# Substitutions in a nanobody modelled against an actinomycete carrier domain

The starting design is a nanobody (VHH) that sits against a mostly helical face of a carrier domain-containing protein from Actinomycetes. All structures and effects on binding described here are computed predictions, with no laboratory measurement behind them.

Target sequence: MDNGFPGLLKPFLKYAGTQPINPEASLNDLGLDSMRAIELLFAIEDTYGVSMPDELLTDATFATAGSLWATIEALRGPR

Starting nanobody: QVQLQESGGGLVQPGGSLRLSCAASGYTSNIHSMNWVRQAPGEGREWVSGIDVDTGDLYYADSVKGRFTIARDNVKNTLYLLMDSLKSDDTAVYYCARFERLGGQYSLFRYWGQGTQVTVSS

Numbering is sequential along each chain, without an antibody scheme. The nanobody's framework residues Val37, Trp47 and Trp112 gather around target Phe42, joined by Phe99 from CDR3. From CDR1 and CDR2, His32, Ser33, Asp52 and Tyr59 surround target Met35.

CDR3 supplies most of the polar contacts. Its residues 105 to 108 form backbone hydrogen bonds with target Leu57 and Asp59, and its Arg110 makes a salt bridge with target Glu45. Each variant is built on the working design, meaning the best so far, and compared with it.

## Gln105→Arg

With Gln105→Arg in CDR3, predicted affinity stays about the same. Arginine keeps glutamine's hydrogen bond to target Asn28 and its backbone bond to target Asp59. The longer side chain also rests against Asn28, to no evident benefit, so glutamine stays.

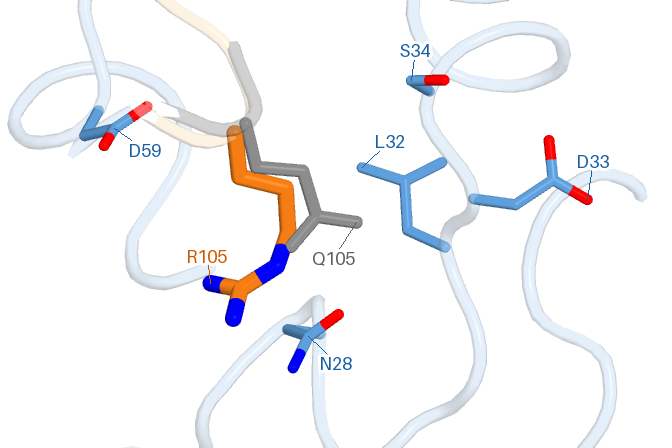
Gln105→Arg, with the old side chain gray, the new one orange, and target residues including Asn28 and Asp59 blue. The close-ups each come from a single predicted structure, whose polar contacts are dashed; only those that persist from model to model count as bonds in the text.

## Gln105→Pro

Gln105→Pro leaves predicted affinity essentially unchanged. Proline gives up the hydrogen bonds to target Asn28 and Asp59 and leans on Asp59 instead, while binder Tyr106 gains contact with Asn28. Those bonds appear replaceable, but the substitution is not kept.

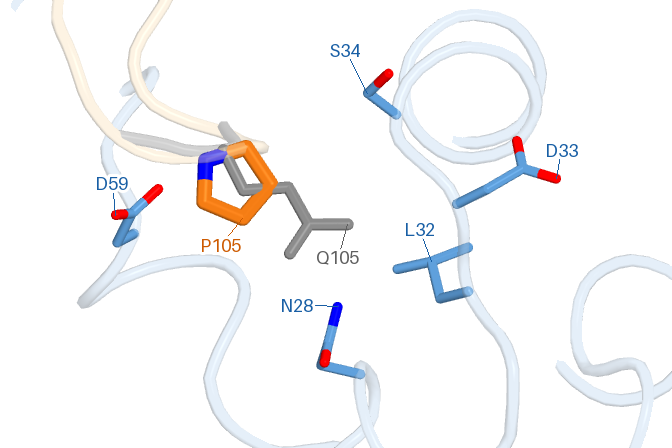
Gln105→Pro beside target Asn28, Ser34 and Asp59.

## Gly50→Pro

Gly50→Pro in CDR2 decreases predicted affinity sharply. The glycine only grazes target Met35, and the variant cannot be placed reliably on the target. Proline restricts the backbone and removes an amide hydrogen, so it may distort the strand supporting CDR2.

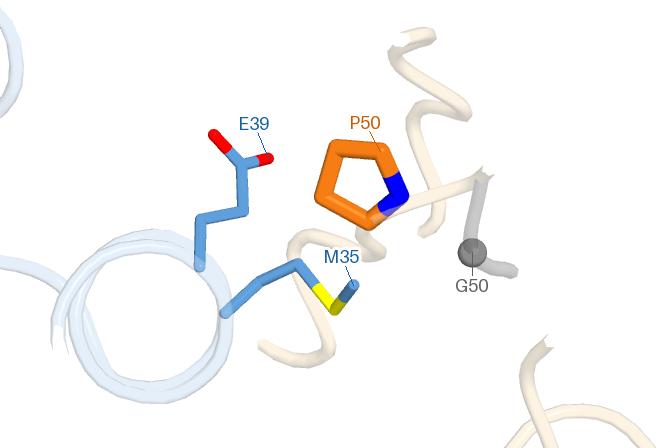
Gly50→Pro overlaid on the working design's pose, near target Met35 and Glu39.

## Arg110→Glu

The CDR3 charge reversal Arg110→Glu decreases predicted affinity. Arginine lies against target Phe42, pairs with Glu45 and hydrogen-bonds to the backbone of Met52. There is no dependable pose for the variant, but glutamate would be expected to lose the salt bridge and repel Glu45.

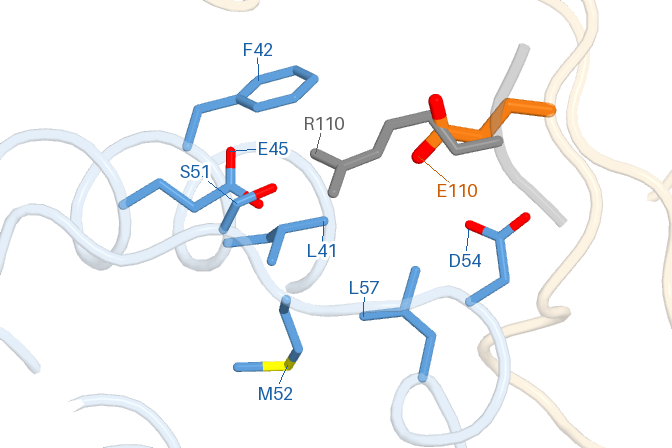
Arg110→Glu with target Phe42, Glu45 and Met52.

## Ser107→Tyr

For Ser107→Tyr in CDR3, predicted affinity decreases. Serine's backbone bonds to target Asp59, in a stretch that runs close along the target. An aromatic ring may be too bulky there, although the variant's placement is too uncertain to confirm a clash.

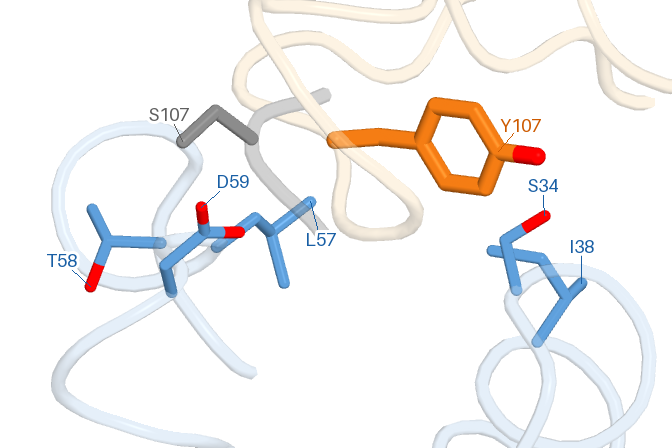
Ser107→Tyr superimposed on the working design's pose, beside target Leu57, Thr58 and Asp59.

## Ser33→Phe and Gln105→Ser

Combining Ser33→Phe in CDR1 with Gln105→Ser in CDR3 makes little difference to predicted affinity. Phenylalanine extends the contact with target Met35 to Ser34 and Ile38. Ser105 loses the bond to target Asn28, but its backbone bonds to Ser34 as well as Asp59.

Binder Trp47, Arg101 and Tyr106 also gain contacts, whereas binder His32 lets go of target Ser34 and Ile38. Gains and losses may cancel, and neither substitution is carried forward.

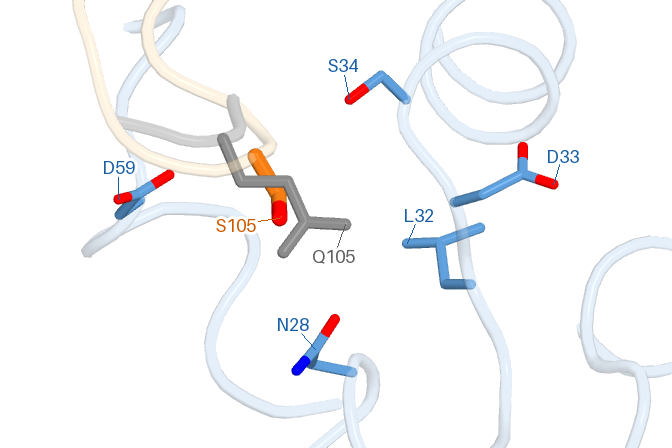
Gln105→Ser near target Asn28, Ser34 and Asp59.

## Ile51→Arg and Tyr106→Val

Together, Ile51→Arg in CDR2 and Tyr106→Val in CDR3 decrease predicted affinity. Ile51 hardly reaches target Met35, but Tyr106 nestles among target Leu32, Ser34, Ala37, Asp59 and Phe62 and hydrogen-bonds to the Leu32 backbone.

Valine has neither that reach nor a hydroxyl, making it the obvious suspect. However, arginine could also disturb the nanobody's own packing. The variant has no reliable pose, and the two effects cannot be separated.

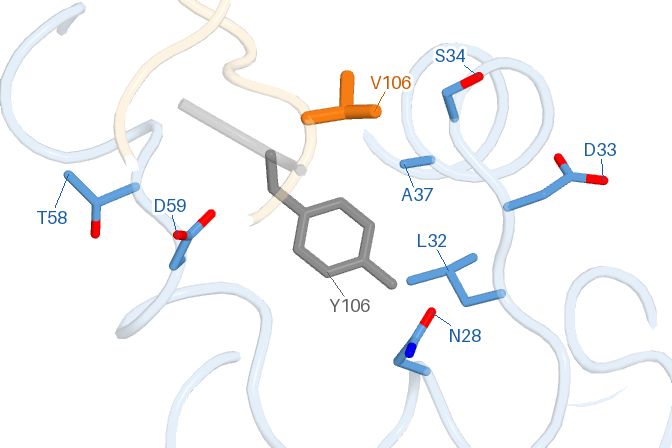
Tyr106→Val among target Leu32, Ser34, Ala37 and Asp59.

## Arg101→His

After Arg101→His in CDR3, predicted affinity holds level. Neither residue makes a consistent target contact in this comparison, which probably explains why the change in size and charge matters so little. Arginine remains.

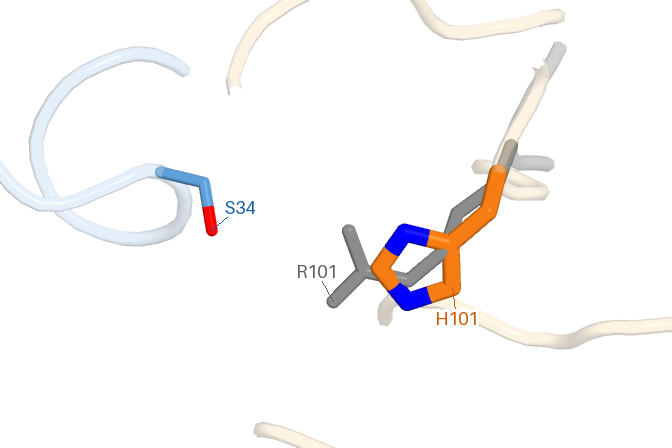
Arg101→His with target Ser34.

## Asn35→Leu

Asn35→Leu in CDR1 has no appreciable effect on predicted affinity. Asparagine brushes target Met35 and Ile38, while leucine reaches target Phe42. The hydrophobic pairing is reasonable, but that ring is already well surrounded and may have little more to offer. The substitution is set aside.

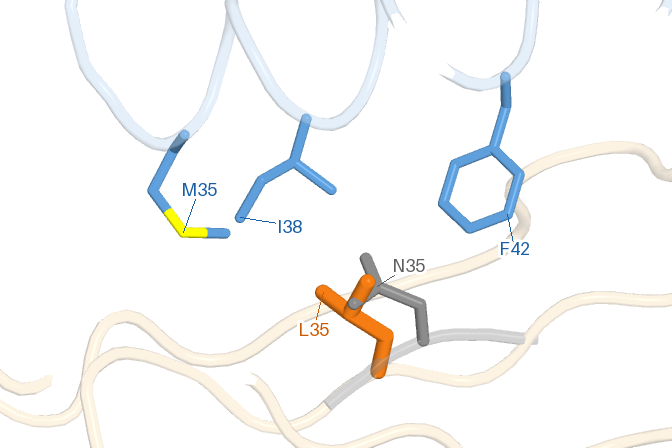
Asn35→Leu near target Met35, Ile38 and Phe42.

## Ile51→Phe and Gly104→Tyr

Ile51→Phe in CDR2 plus Gly104→Tyr in CDR3 yields about the same predicted affinity. Position 51 still only skims target Met35, and tyrosine finds no steady partner where glycine grazed target Asp59.

Elsewhere, binder Arg110 gains a backbone bond to target Asp54, while binder Gln105 loses its hydrogen bonds and Tyr106 loses its bond to target Leu32. The added rings do not engage the target, and neither is kept.

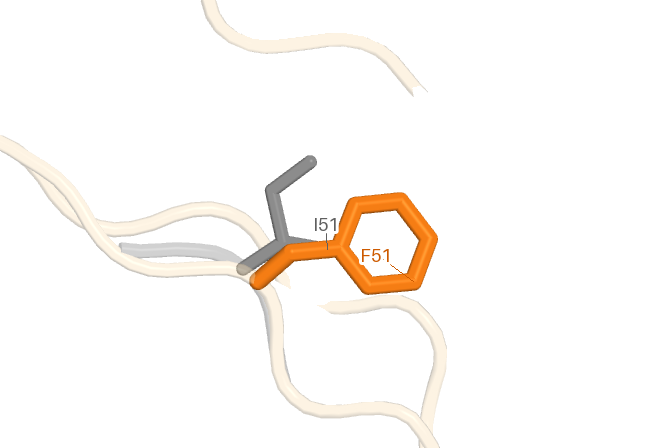
Ile51→Phe, with no target residue close enough to draw.

## Arg110→Tyr

Arg110→Tyr causes a large decrease in predicted affinity. No trustworthy pose emerges, so the explanation rests on what arginine does. Tyrosine could in principle pack against target Phe42, but it cannot form the salt bridge with target Glu45.

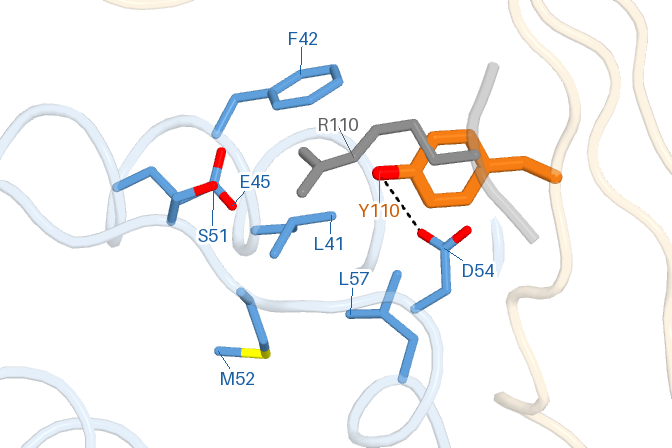
Arg110→Tyr beside target Phe42, Glu45 and Met52.

## Arg110→Val

With Arg110→Val, predicted affinity decreases steeply, and the pose is uncertain. Valine is short and nonpolar, so its side chain cannot replace the bonds to target Glu45 and Met52. Acidic, aromatic and aliphatic replacements all fall short, suggesting that arginine's reach and positive charge both matter. Charge alone would not explain why glutamate costs the least.

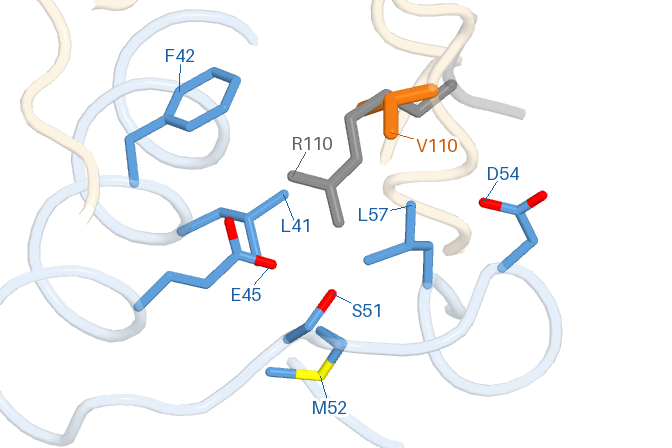
Arg110→Val laid onto the working design's pose, near target Phe42, Glu45 and Met52.

## Gly50→Trp and Ser107→Ile

Pairing Gly50→Trp with Ser107→Ile greatly decreases predicted affinity. Small residues near target Met35 and Asp59, respectively, become bulky ones, and the complex is no longer modelled with confidence. Crowding at either site is plausible, but neither substitution can be singled out.

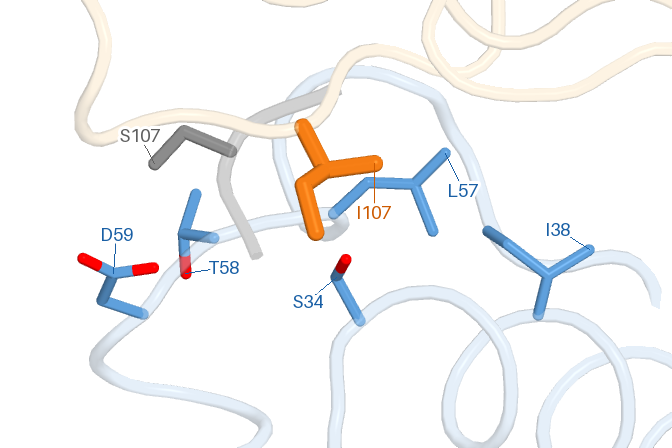
Ser107→Ile overlaid on the working design's pose, with target Leu57, Thr58 and Asp59.

## His32→Ile

His32→Ile in CDR1 leaves predicted affinity roughly where it was. Isoleucine retains the contact with target Ile38 but loses those with Met35 and Ser34, including the hydrogen bond. Binder Arg101 and the Gln105 backbone now bond to Ser34, perhaps compensating. The starting sequence is still the working design.

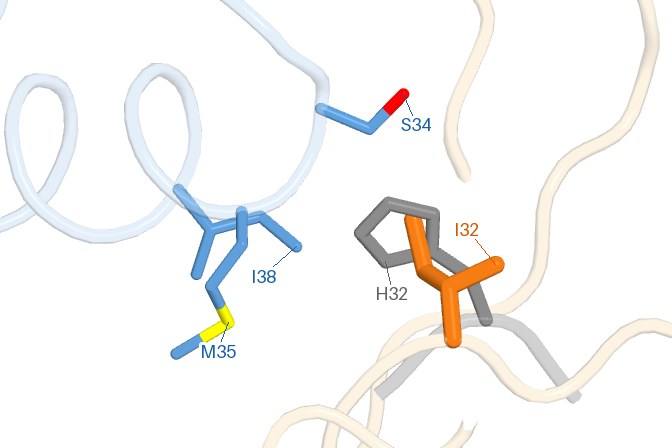
His32→Ile next to target Ser34, Met35 and Ile38.

## Phe109→Arg

With Phe109→Arg in CDR3, predicted affinity increases. Phenylalanine rests against target Asp54, whereas arginine makes only glancing contact with it, so direct contacts do not explain the gain. A positive side chain may suit this acidic neighbourhood better than a hydrophobic ring, even without a modelled salt bridge. Arg109 enters the working design.

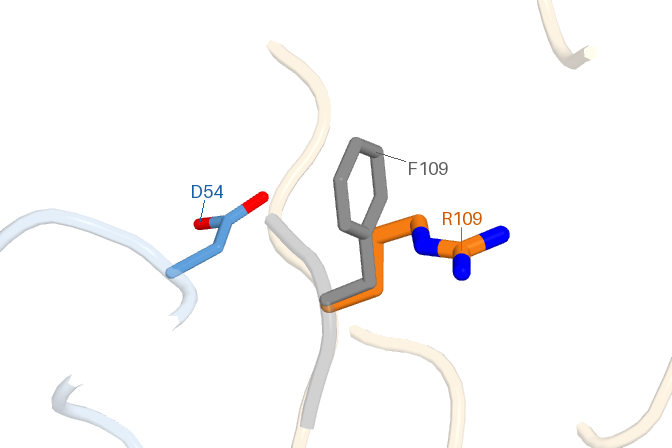
Phe109→Arg beside target Asp54.

## Ala97→Leu

Adding Ala97→Leu at the base of CDR3 produces no clear change in predicted affinity. Leucine packs against target Phe42, which alanine scarcely reaches, and binder Arg45 joins it. Binder Arg110 also gains a salt bridge to target Asp54.

In exchange, binder Phe99 loses target Leu41 and Phe42, and Gln105 loses its bond to target Asn28. The packing seems merely redistributed, and alanine stays.

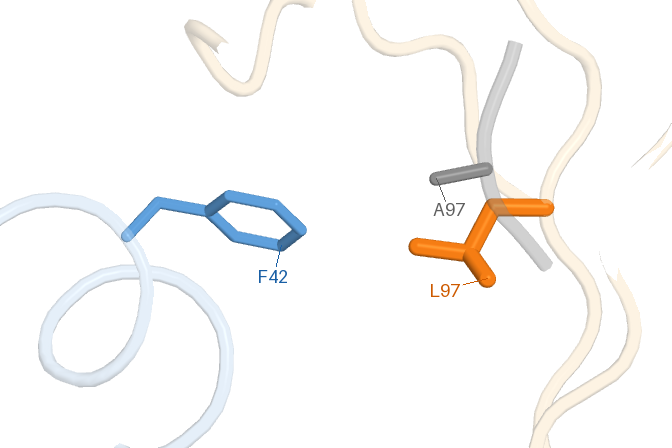
Ala97→Leu with target Phe42.

## Ser107→Asn

Ser107→Asn increases predicted affinity. In the working design, serine bonds through its backbone to target Asp59 and through its side chain to the Asp59 backbone. Asparagine keeps the latter bond and adds packing against target Thr58.

Nearby, binder Leu108 gains packing with target Leu57 and Arg110 gains a backbone bond to target Asp54, although Gln105 loses its bond to target Asn28. Given the tyrosine result, a compact polar residue seems to seat this loop better. Asn107 is carried forward alongside Arg109.

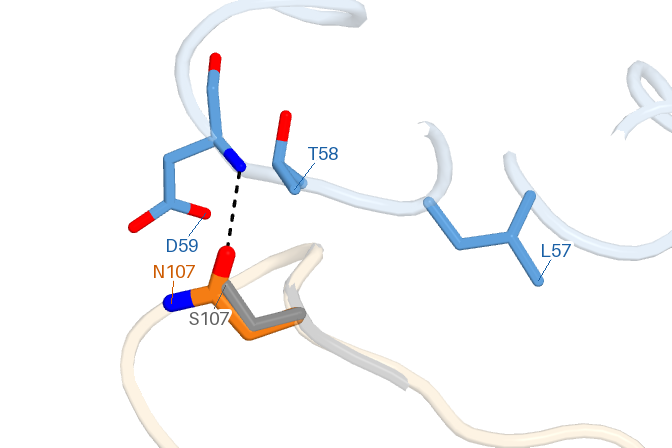
Ser107→Asn alongside target Leu57, Thr58 and Asp59.

## Asp52→Leu and Leu108→Met

When Asp52→Leu in CDR2 is combined with Leu108→Met in CDR3, predicted affinity increases. Position 52 still touches target Met35, now with a nonpolar side chain that plausibly suits methionine better. Met108 preserves the backbone bond and packing with target Leu57 but lacks leucine's contact with target Ile38.

Binder His32 picks up contacts with target Met35 and Ile38. Hydrogen bonds present in the working design between binder Arg101 and target Ser34, and between the backbones of binder Tyr106 and target Thr58, disappear. Either substitution or both could account for the gain, and both are kept.

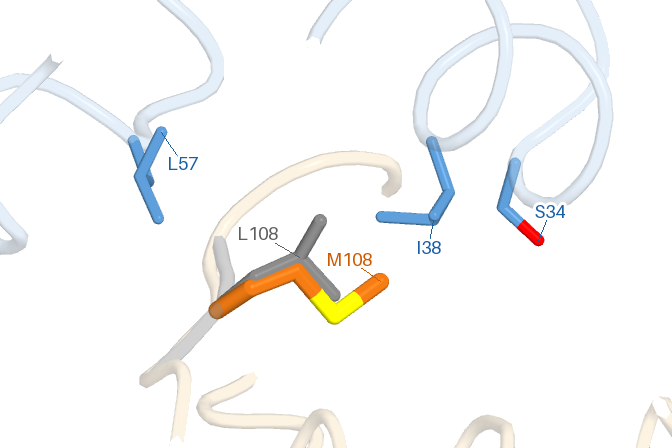
Leu108→Met near target Ser34, Ile38 and Leu57.

## The resulting nanobody

The best design overall carries Asp52→Leu, Ser107→Asn, Leu108→Met and Phe109→Arg. Its predicted affinity is far higher than that of the starting design, and its interface is modelled with confidence.

Final sequence: QVQLQESGGGLVQPGGSLRLSCAASGYTSNIHSMNWVRQAPGEGREWVSGILVDTGDLYYADSVKGRFTIARDNVKNTLYLLMDSLKSDDTAVYYCARFERLGGQYNMRRYWGQGTQVTVSS

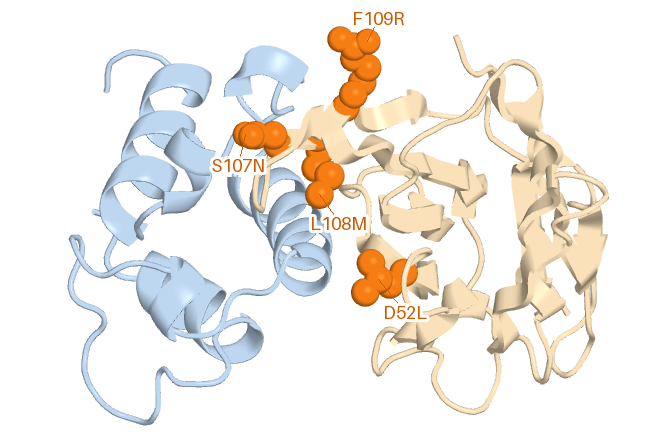
The whole final complex, with the target pale blue, the nanobody pale orange and the substituted side chains as orange spheres.

## What this target wants from a binder

The predictions favor hydrophobic cover for target Phe42, supplied by binder Val37, Trp47, Phe99 and Trp112, and a CDR3 backbone that hydrogen-bonds along target Leu57 and Asp59. They favor a long, positive arginine at binder position 110 to reach target Glu45 and Met52. Tyrosine at 106 also looks important for its ring and hydroxyl, although it was replaced only in a paired variant.

Around these anchors, the preferred binder has a compact polar asparagine at 107 and arginine over phenylalanine at 109, near target Asp54. Nonpolar Leu52 and Met108, facing target Met35 and Leu57, are supported as a pair. Binder positions 32, 101 and 105 tolerate the changes tried, and extra packing on target Phe42 from positions 35 or 97 brings no predicted gain.

The predictions argue against replacing binder Arg110, putting a bulky residue at 107, or exchanging Gly50 for proline and possibly tryptophan. That glycine shows that a residue can matter while hardly touching the target.